Mutating a minibinder against a bacterial cytoskeletal protein

The target was a polymer-forming cytoskeletal protein from bacteria.

Target sequence: MAIFNNSDRSNQDTKTDSNTTIITAGSKIKGEMNLACNLYVDGDFEGSIHSDKEINIGKHGNIKGDVHTKRLVVQGYIEGSVNASKVEIKSMGRVNGSIESSELIIEAKGIFEGNSIVKGVSPAPTASSKNIENKSKVDQIKK

Starting minibinder sequence: SLYGWEPVPPHIFIMEPNMRPEVEAERDGDDIVVTVTIYYKENGKDVEKTNIIRLPNQPKDLSPEEYLRRAELFREPDGKLVLRIPRYRRKPN

Predicted structure:
Amino acid sequence: MAIFNNSDRSNQDTKTDSNTTIITAGSKIKGEMNLACNLYVDGDFEGSIHSDKEINIGKHGNIKGDVHTKRLVVQGYIEGSVNASKVEIKSMGRVNGSIESSELIIEAKGIFEGNSIVKGVSPAPTASSKNIENKSKVDQIKK
Amino acid sequence: SLYGWEPVPPHIFIMEPNMRPEVEAERDGDDIVVTVTIYYKENGKDVEKTNIIRLPNQPKDLSPEEYLRRAELFREPDGKLVLRIPRYRRKPN
């Protein structure tokens, strides 16, 4: 009997997330996807992807083209254009191109290079952006 | 005092406690180009990662120096560093 360890921490979704399309590592797909469900990509895709929900680009995922979704999590690589309400670039993630989003969070070692375009009306503007937060002197070391 | 402009949610960088960010800004026409370089050690070696973010169509009255002054860098209770890069859009009429 073969027993696999359940140690894949990159899959932190709950057991109730039952409607997910999965593209596994080693796949090479060119075309257009229009999904009403979550998408997990750990292979190569070139073209356009639209999902009404969440797209997660896995550590081996490599996307060239356009991605439109509500929430995007990038652990792999995207080259092209992203349109999402929220984009998170994780530590192994890279995005080269354009991101149009309401939120962009870049975690340690994540890389974004390109245009950051403001998306729509800001539901939570920083009305008191008077730099009243405590600042470290880290950025002053450079200048 | 950016008449005709409103702030939108900032870009957020979340860093481990021992990482050091350096933030530079320059104006390129109507755009602000922000370079965020993060320095850290990995396996005893010095490493740097660079993010180059172009923010199109930002207020012309906002010099690069003033832009950097409006950026926020703070340490959260768990020790992580958070850098907030401001963004603006023209108010709709």

All structures and outcomes described here were computed from predictions of the binding interface, and none was measured.

The first variant carried P9I, in a binder loop where proline only grazed target S102. It was predicted to gain affinity over the starting design. The binder shifted, and I9 packed against target E103, perhaps because isoleucine offered more reach and a less constrained backbone. This variant became the template, the best design so far and the basis for further mutations.

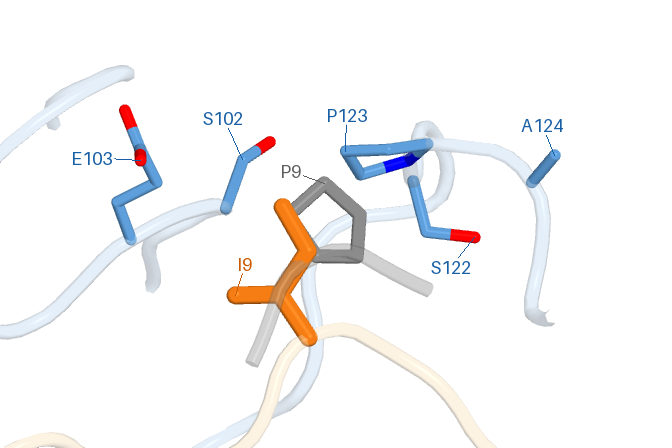
P9I is shown near target S102, E103 and P123, with the old side chain gray, the new one orange and target residues blue. The close-ups each come from a single predicted structure, whose polar contacts are dashed; the description keeps to bonds found in a majority of the models.

H11D changed a binder strand residue that lay against target L104 and hydrogen-bonded to target S116. Incorporating it boosted predicted affinity. D11 kept both interactions, and the pose adjusted: binder L55 met target S116, binder P56 met target I117, and binder R87 bonded to the backbone of target S101. Binder N51 lost contact with target G110 and I111. The smaller hydrogen-bond acceptor may have let the binder settle more favorably, and the template became P9I/H11D.

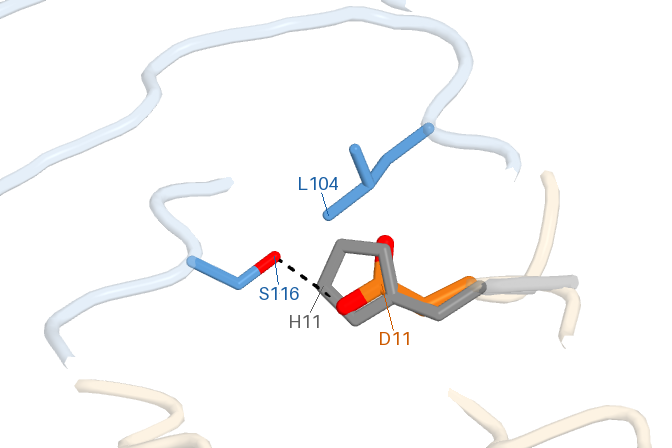
H11D is shown with target L104 and S116, the old binder overlaid on the new pose.

N57Q lengthened a binder loop residue that had no lasting contact with the target. The mutation left the modelled binder neither tighter nor looser than the template. Q57 also found no partner, and a new contact between binder P56 and target P123 apparently added little. N57 was retained.

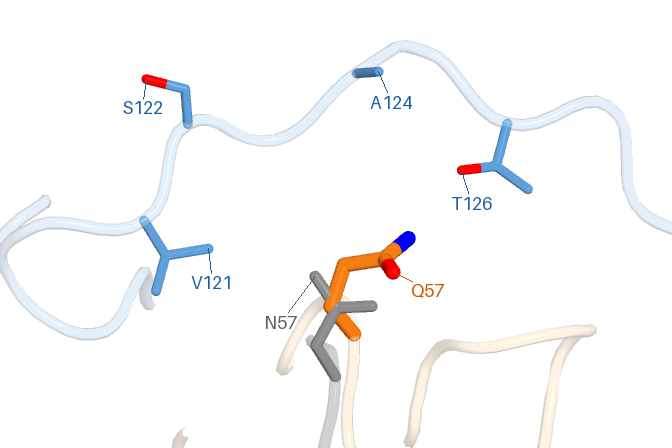
N57Q is shown with target V121, S122, A124 and T126.

R54S shortened a binder strand residue whose backbone paired with target G114 and S116, and which rested against target N115. When it was introduced, predicted binding stayed about the same. Serine preserved these contacts and added a hydrogen bond to N115. The position probably contributed mainly through its backbone, and the template kept R54.

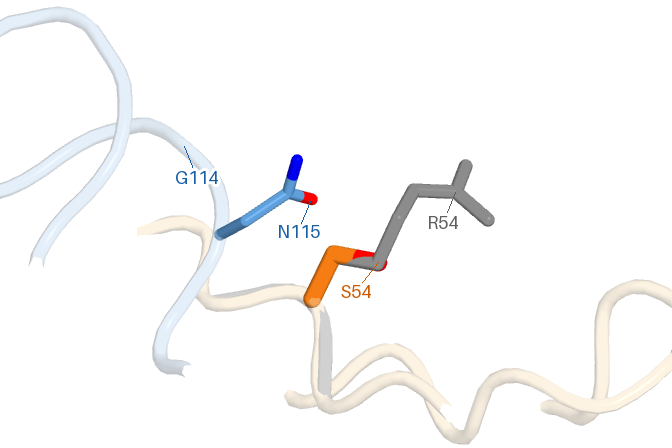
R54S is shown with target G114 and N115, the old binder overlaid on the new pose.

N51H, on the same binder strand, replaced an asparagine that hydrogen-bonded to the backbone of target F112. With it in place, predicted binding was far weaker than for the template. The binder could not be placed reliably, so no new contacts could be read. A bulkier ring may have been unable to reproduce the hydrogen-bond geometry of the small amide. The mutation was discarded.

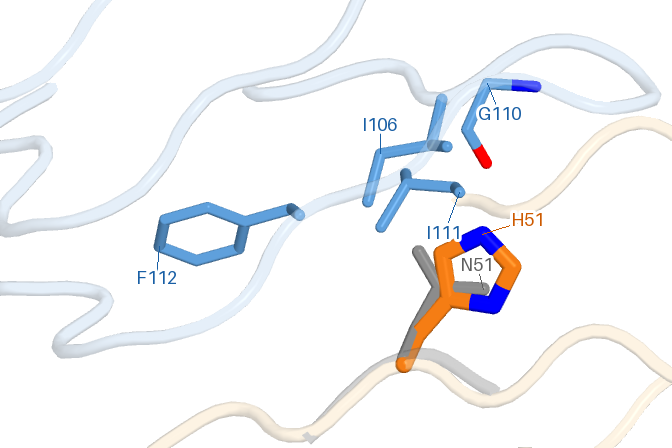
N51H is overlaid on the template's pose beside target I106, G110, I111 and F112.

R87F changed a binder loop arginine that hydrogen-bonded to target S116 and the backbones of S101 and S102, and also touched V118. The result was predicted to be a much looser binder than the template. F87 lay against target I117 and V118, but its ring could not replace those hydrogen bonds, a likely cause of the decline. The binder also moved, losing contacts that included the salt bridge from its E42 to target K109. R87 stayed.

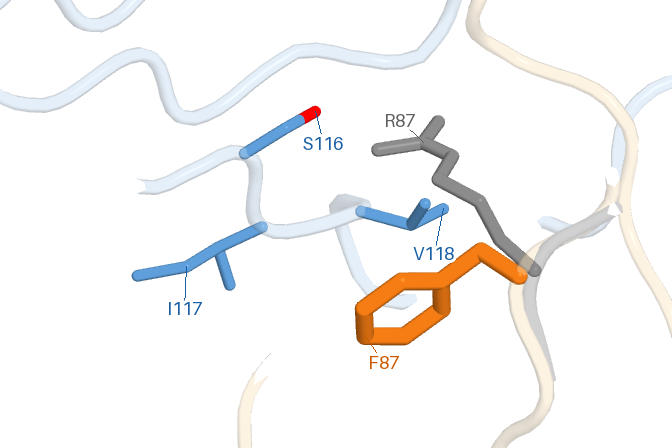
R87F is shown with target S116, I117 and V118, the old binder overlaid on the new pose.

E16V altered a binder loop residue that only brushed target A108. This variant lost a great deal of predicted affinity. V16 made no steady contact, but the preceding strand rearranged: binder F13 replaced I12 as the backbone partner of target L104, and binder D11 let go of target L104 and S116. This suggested a slip in strand register, perhaps because the branched valine changed the shape of the loop. The mutation was dropped.

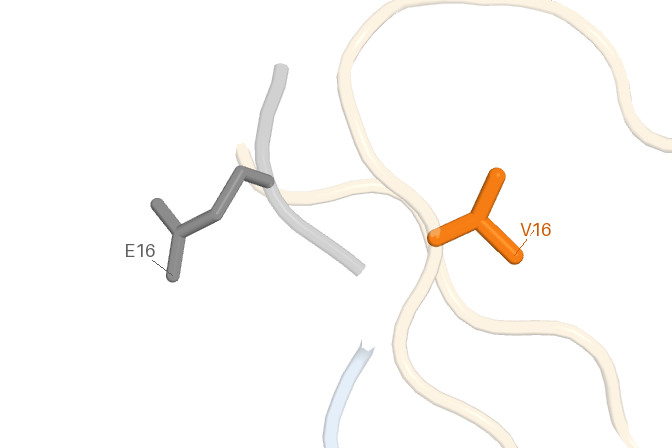
E16V is shown with the old binder overlaid on the new pose and no target residue close enough to draw.

Y40I/L73I changed two binder strand residues, which touched target K109 and Q140, respectively. Incorporating the pair did not appreciably alter predicted affinity. I40 still reached K109, while I73 had no stable partner and binder K49 left target I111 as the pose shifted. The aromatic ring and the lost contacts seemed dispensable, although opposing effects could have cancelled. Neither mutation was kept.

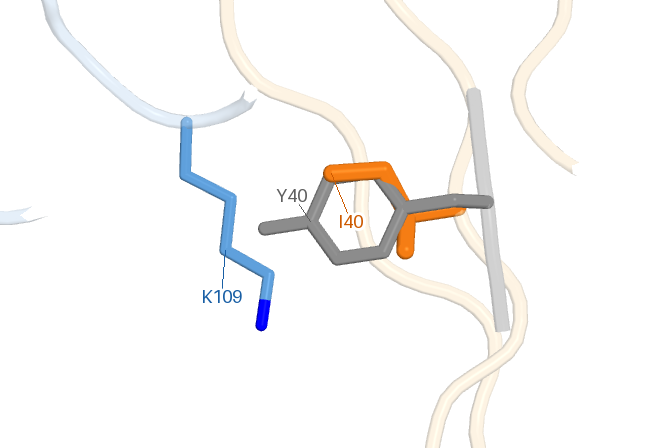
Y40I is shown with target K109, the old binder overlaid on the new pose.

I14V trimmed a binder strand residue that packed against target I105 and paired with the backbones of I106 and A108. The binder was predicted to be neither tighter nor looser than the template. Valine gave up the packing but kept the backbone hydrogen bonds, which suggested that these mattered more. The template was unchanged.

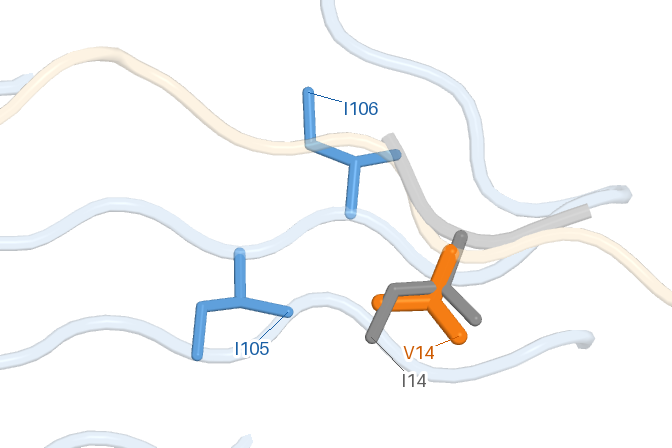
I14V is shown with target I105 and I106.

N51Y/P56A replaced both the binder asparagine bonded to target F112 and the proline resting on target N115 and I117. When the pair was introduced, predicted binding weakened sharply, and no dependable pose emerged. The result echoed N51H, consistent with a ring fitting poorly at position 51, but removing the proline might also have contributed. Both mutations were rejected.

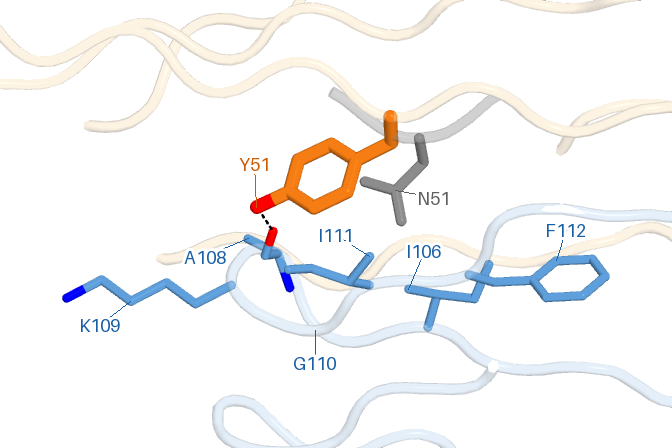
N51Y is shown with target I106 and A108 through F112.

R69K/A71V changed a helix residue and a nearby loop residue of the binder, neither in sustained contact with the target. With both in place, predicted binding was stronger than for the template. K69 and V71 likewise had no target partners, and the pose shifted, separating binder L55 from target S116. The contacts did not explain the gain, and neither mutation could be credited alone. The template became P9I/H11D/R69K/A71V.

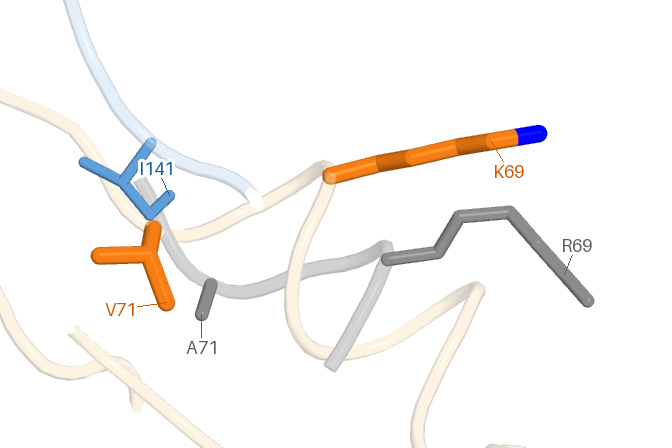
R69K/A71V is shown with target I141.

F74M replaced a binder strand residue in glancing contact with target K143. The resulting binder was predicted to be about as tight as the new template. M74 formed no persistent contact, so the ring had probably contributed little to the interface. The mutation was not carried forward.

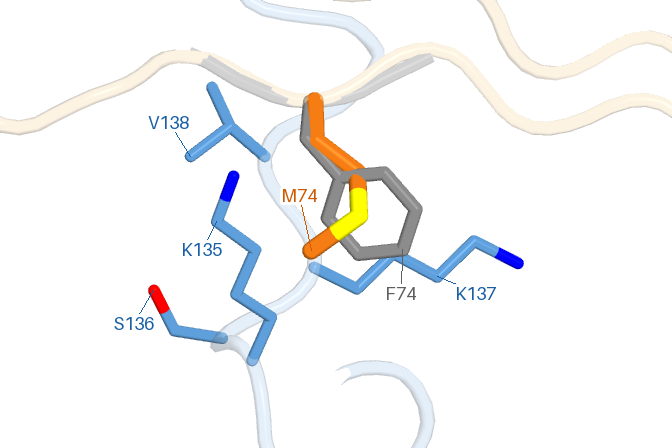
F74M is shown with target K135 through V138, the old binder overlaid on the new pose.

I14M returned to the binder isoleucine that lay against target I105 and paired with I106 and A108. This variant roughly kept its predicted affinity. Like valine, methionine lost the I105 contact while preserving the backbone bonds, further evidence that strand pairing was the main role of this position. I14 remained.

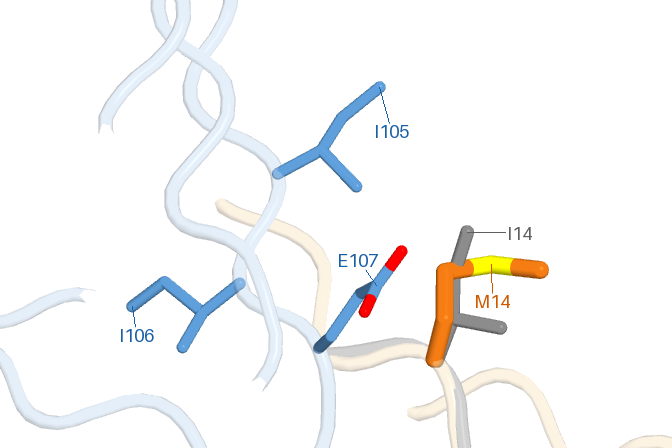
I14M is shown with target I105, I106 and E107, the old binder overlaid on the new pose.

D11K/P21Q reversed the charge of the binder residue that contacted target L104 and S116, and replaced a strand proline that skimmed target I141. Incorporating the pair greatly reduced predicted affinity and left the binder without a reliable placement. A long, positive lysine could not accept a hydrogen bond as aspartate could, which offered one explanation, but losing P21 might also have disturbed the fold. Neither mutation was adopted.

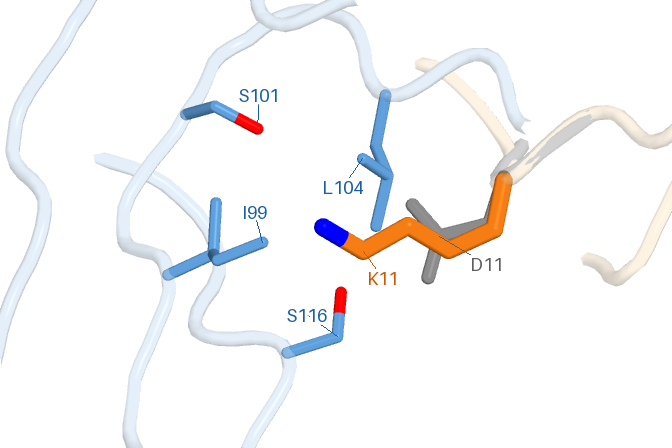
D11K is overlaid on the template's pose beside target I99, S101, L104 and S116.

I12L/E26L affected two binder strands. I12 paired with the backbones of target L104 and I106 and touched I105, while E26 lay against target K135. The mutations made the modelled binder neither tighter nor looser than the template. L12 reproduced the isoleucine's contacts, whereas L26 only grazed target I132. Intact strand pairing probably accounted for the tolerance, and the template stood.

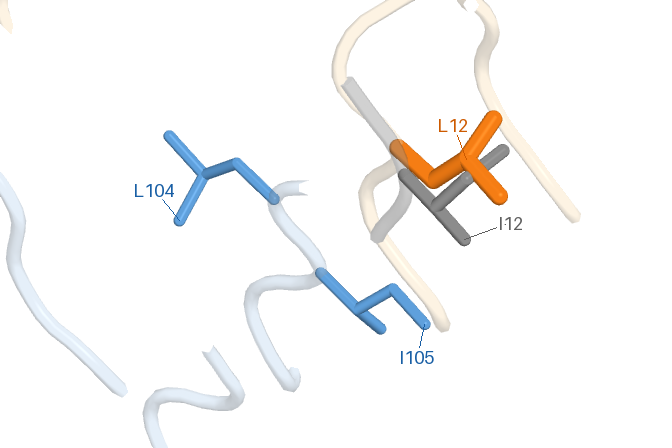
I12L is shown with target L104 and I105.

I9L/I12Q changed the binder loop residue that touched target E103, together with the strand residue lying along target L104 through I106. When both were introduced, predicted binding stayed about the same. L9 still met E103, and Q12 kept the backbone bonds without packing against I105. Elsewhere, binder E22 gained a salt bridge to target K137, binder P64 reached target N134, and binder R89 left target V118. The backbone again seemed to matter most at position 12, although the added contacts could have masked a loss. The pair was set aside.

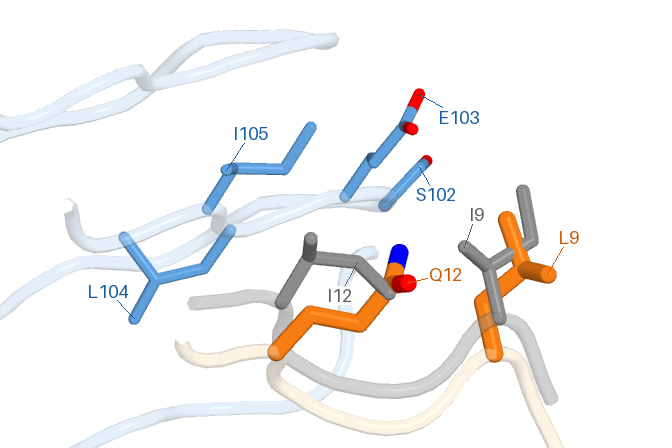
I9L/I12Q is shown with target S102 through I105.

L68I changed a binder helix residue that rested on target V138. With it in place, predicted binding was about the same as for the template. The pose shifted and I68 met target S136 instead, suggesting that this loop did not demand an exact fit. L68 was retained.

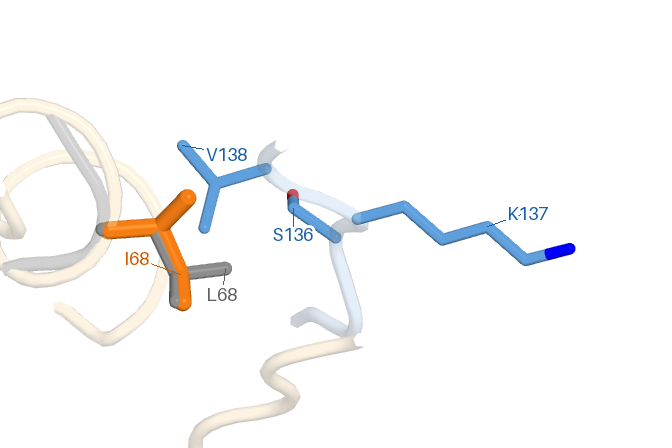
L68I is shown with target S136, K137 and V138, the old binder overlaid on the new pose.

E24Q/Y88W altered binder strand residues in marginal contact, E24 with target K137 and V138, and Y88 with target V118. The resulting binder was computed to be about as tight as the template. Despite a shift in pose, Q24 only brushed target I141 and W88 still scarcely reached V118, so both probably remained too peripheral to matter. Neither was kept.

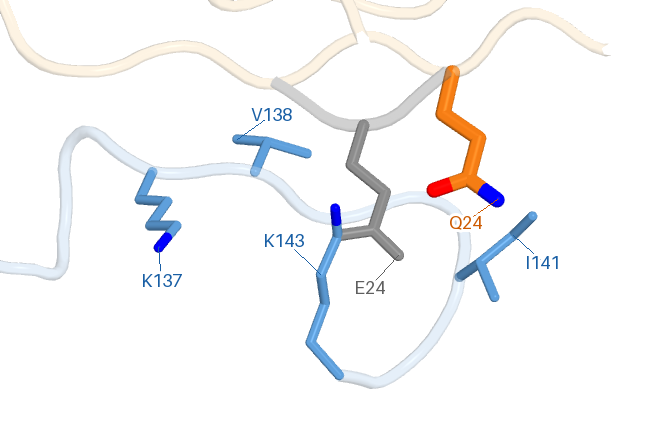
E24Q is shown with target K137, V138, I141 and K143.

The best design overall was P9I/H11D/R69K/A71V. It had a confidently modelled interface and was predicted to bind far better than the starting design.

Final sequence: SLYGWEPVIPDIFIMEPNMRPEVEAERDGDDIVVTVTIYYKENGKDVEKTNIIRLPNQPKDLSPEEYLKRVELFREPDGKLVLRIPRYRRKPN

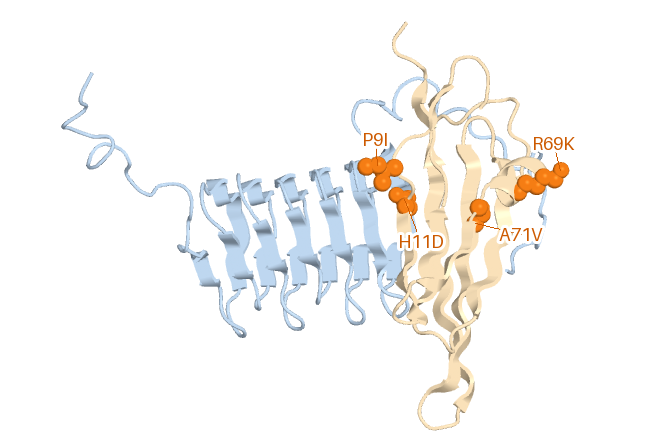
The final complex is shown with the target pale blue, the binder pale orange and the side chains that differ from the start as orange spheres.

For this target, the predictions favored a binder that paired with two strand edges: binder residues 12 and 14 with target L104, I106 and A108, and binder residues 52 and 54 with target F112, G114 and S116. Where tested, these side chains could vary while the pairing survived. Position 12 accepted leucine or glutamine within double mutants, position 14 accepted valine or methionine, and position 54 accepted serine.

Around that pairing, the predictions favored an aliphatic side chain at binder position 9 against target E103, and a short acceptor, aspartate, at position 11 for target S116. They also favored asparagine at position 51 for the backbone of target F112, and arginine at position 87 for target S101, S102 and S116. Binder K69 and V71 helped as a pair for no evident reason, whereas rearranging contacts with the target's C-terminal loop brought no predicted gain.

The changes to avoid were rings in place of the hydrogen-bonding side chains at binder positions 51 and 87, the D11K/P21Q combination, and valine at position 16, where a residue that hardly touched the target appeared to help keep the neighboring strand in register.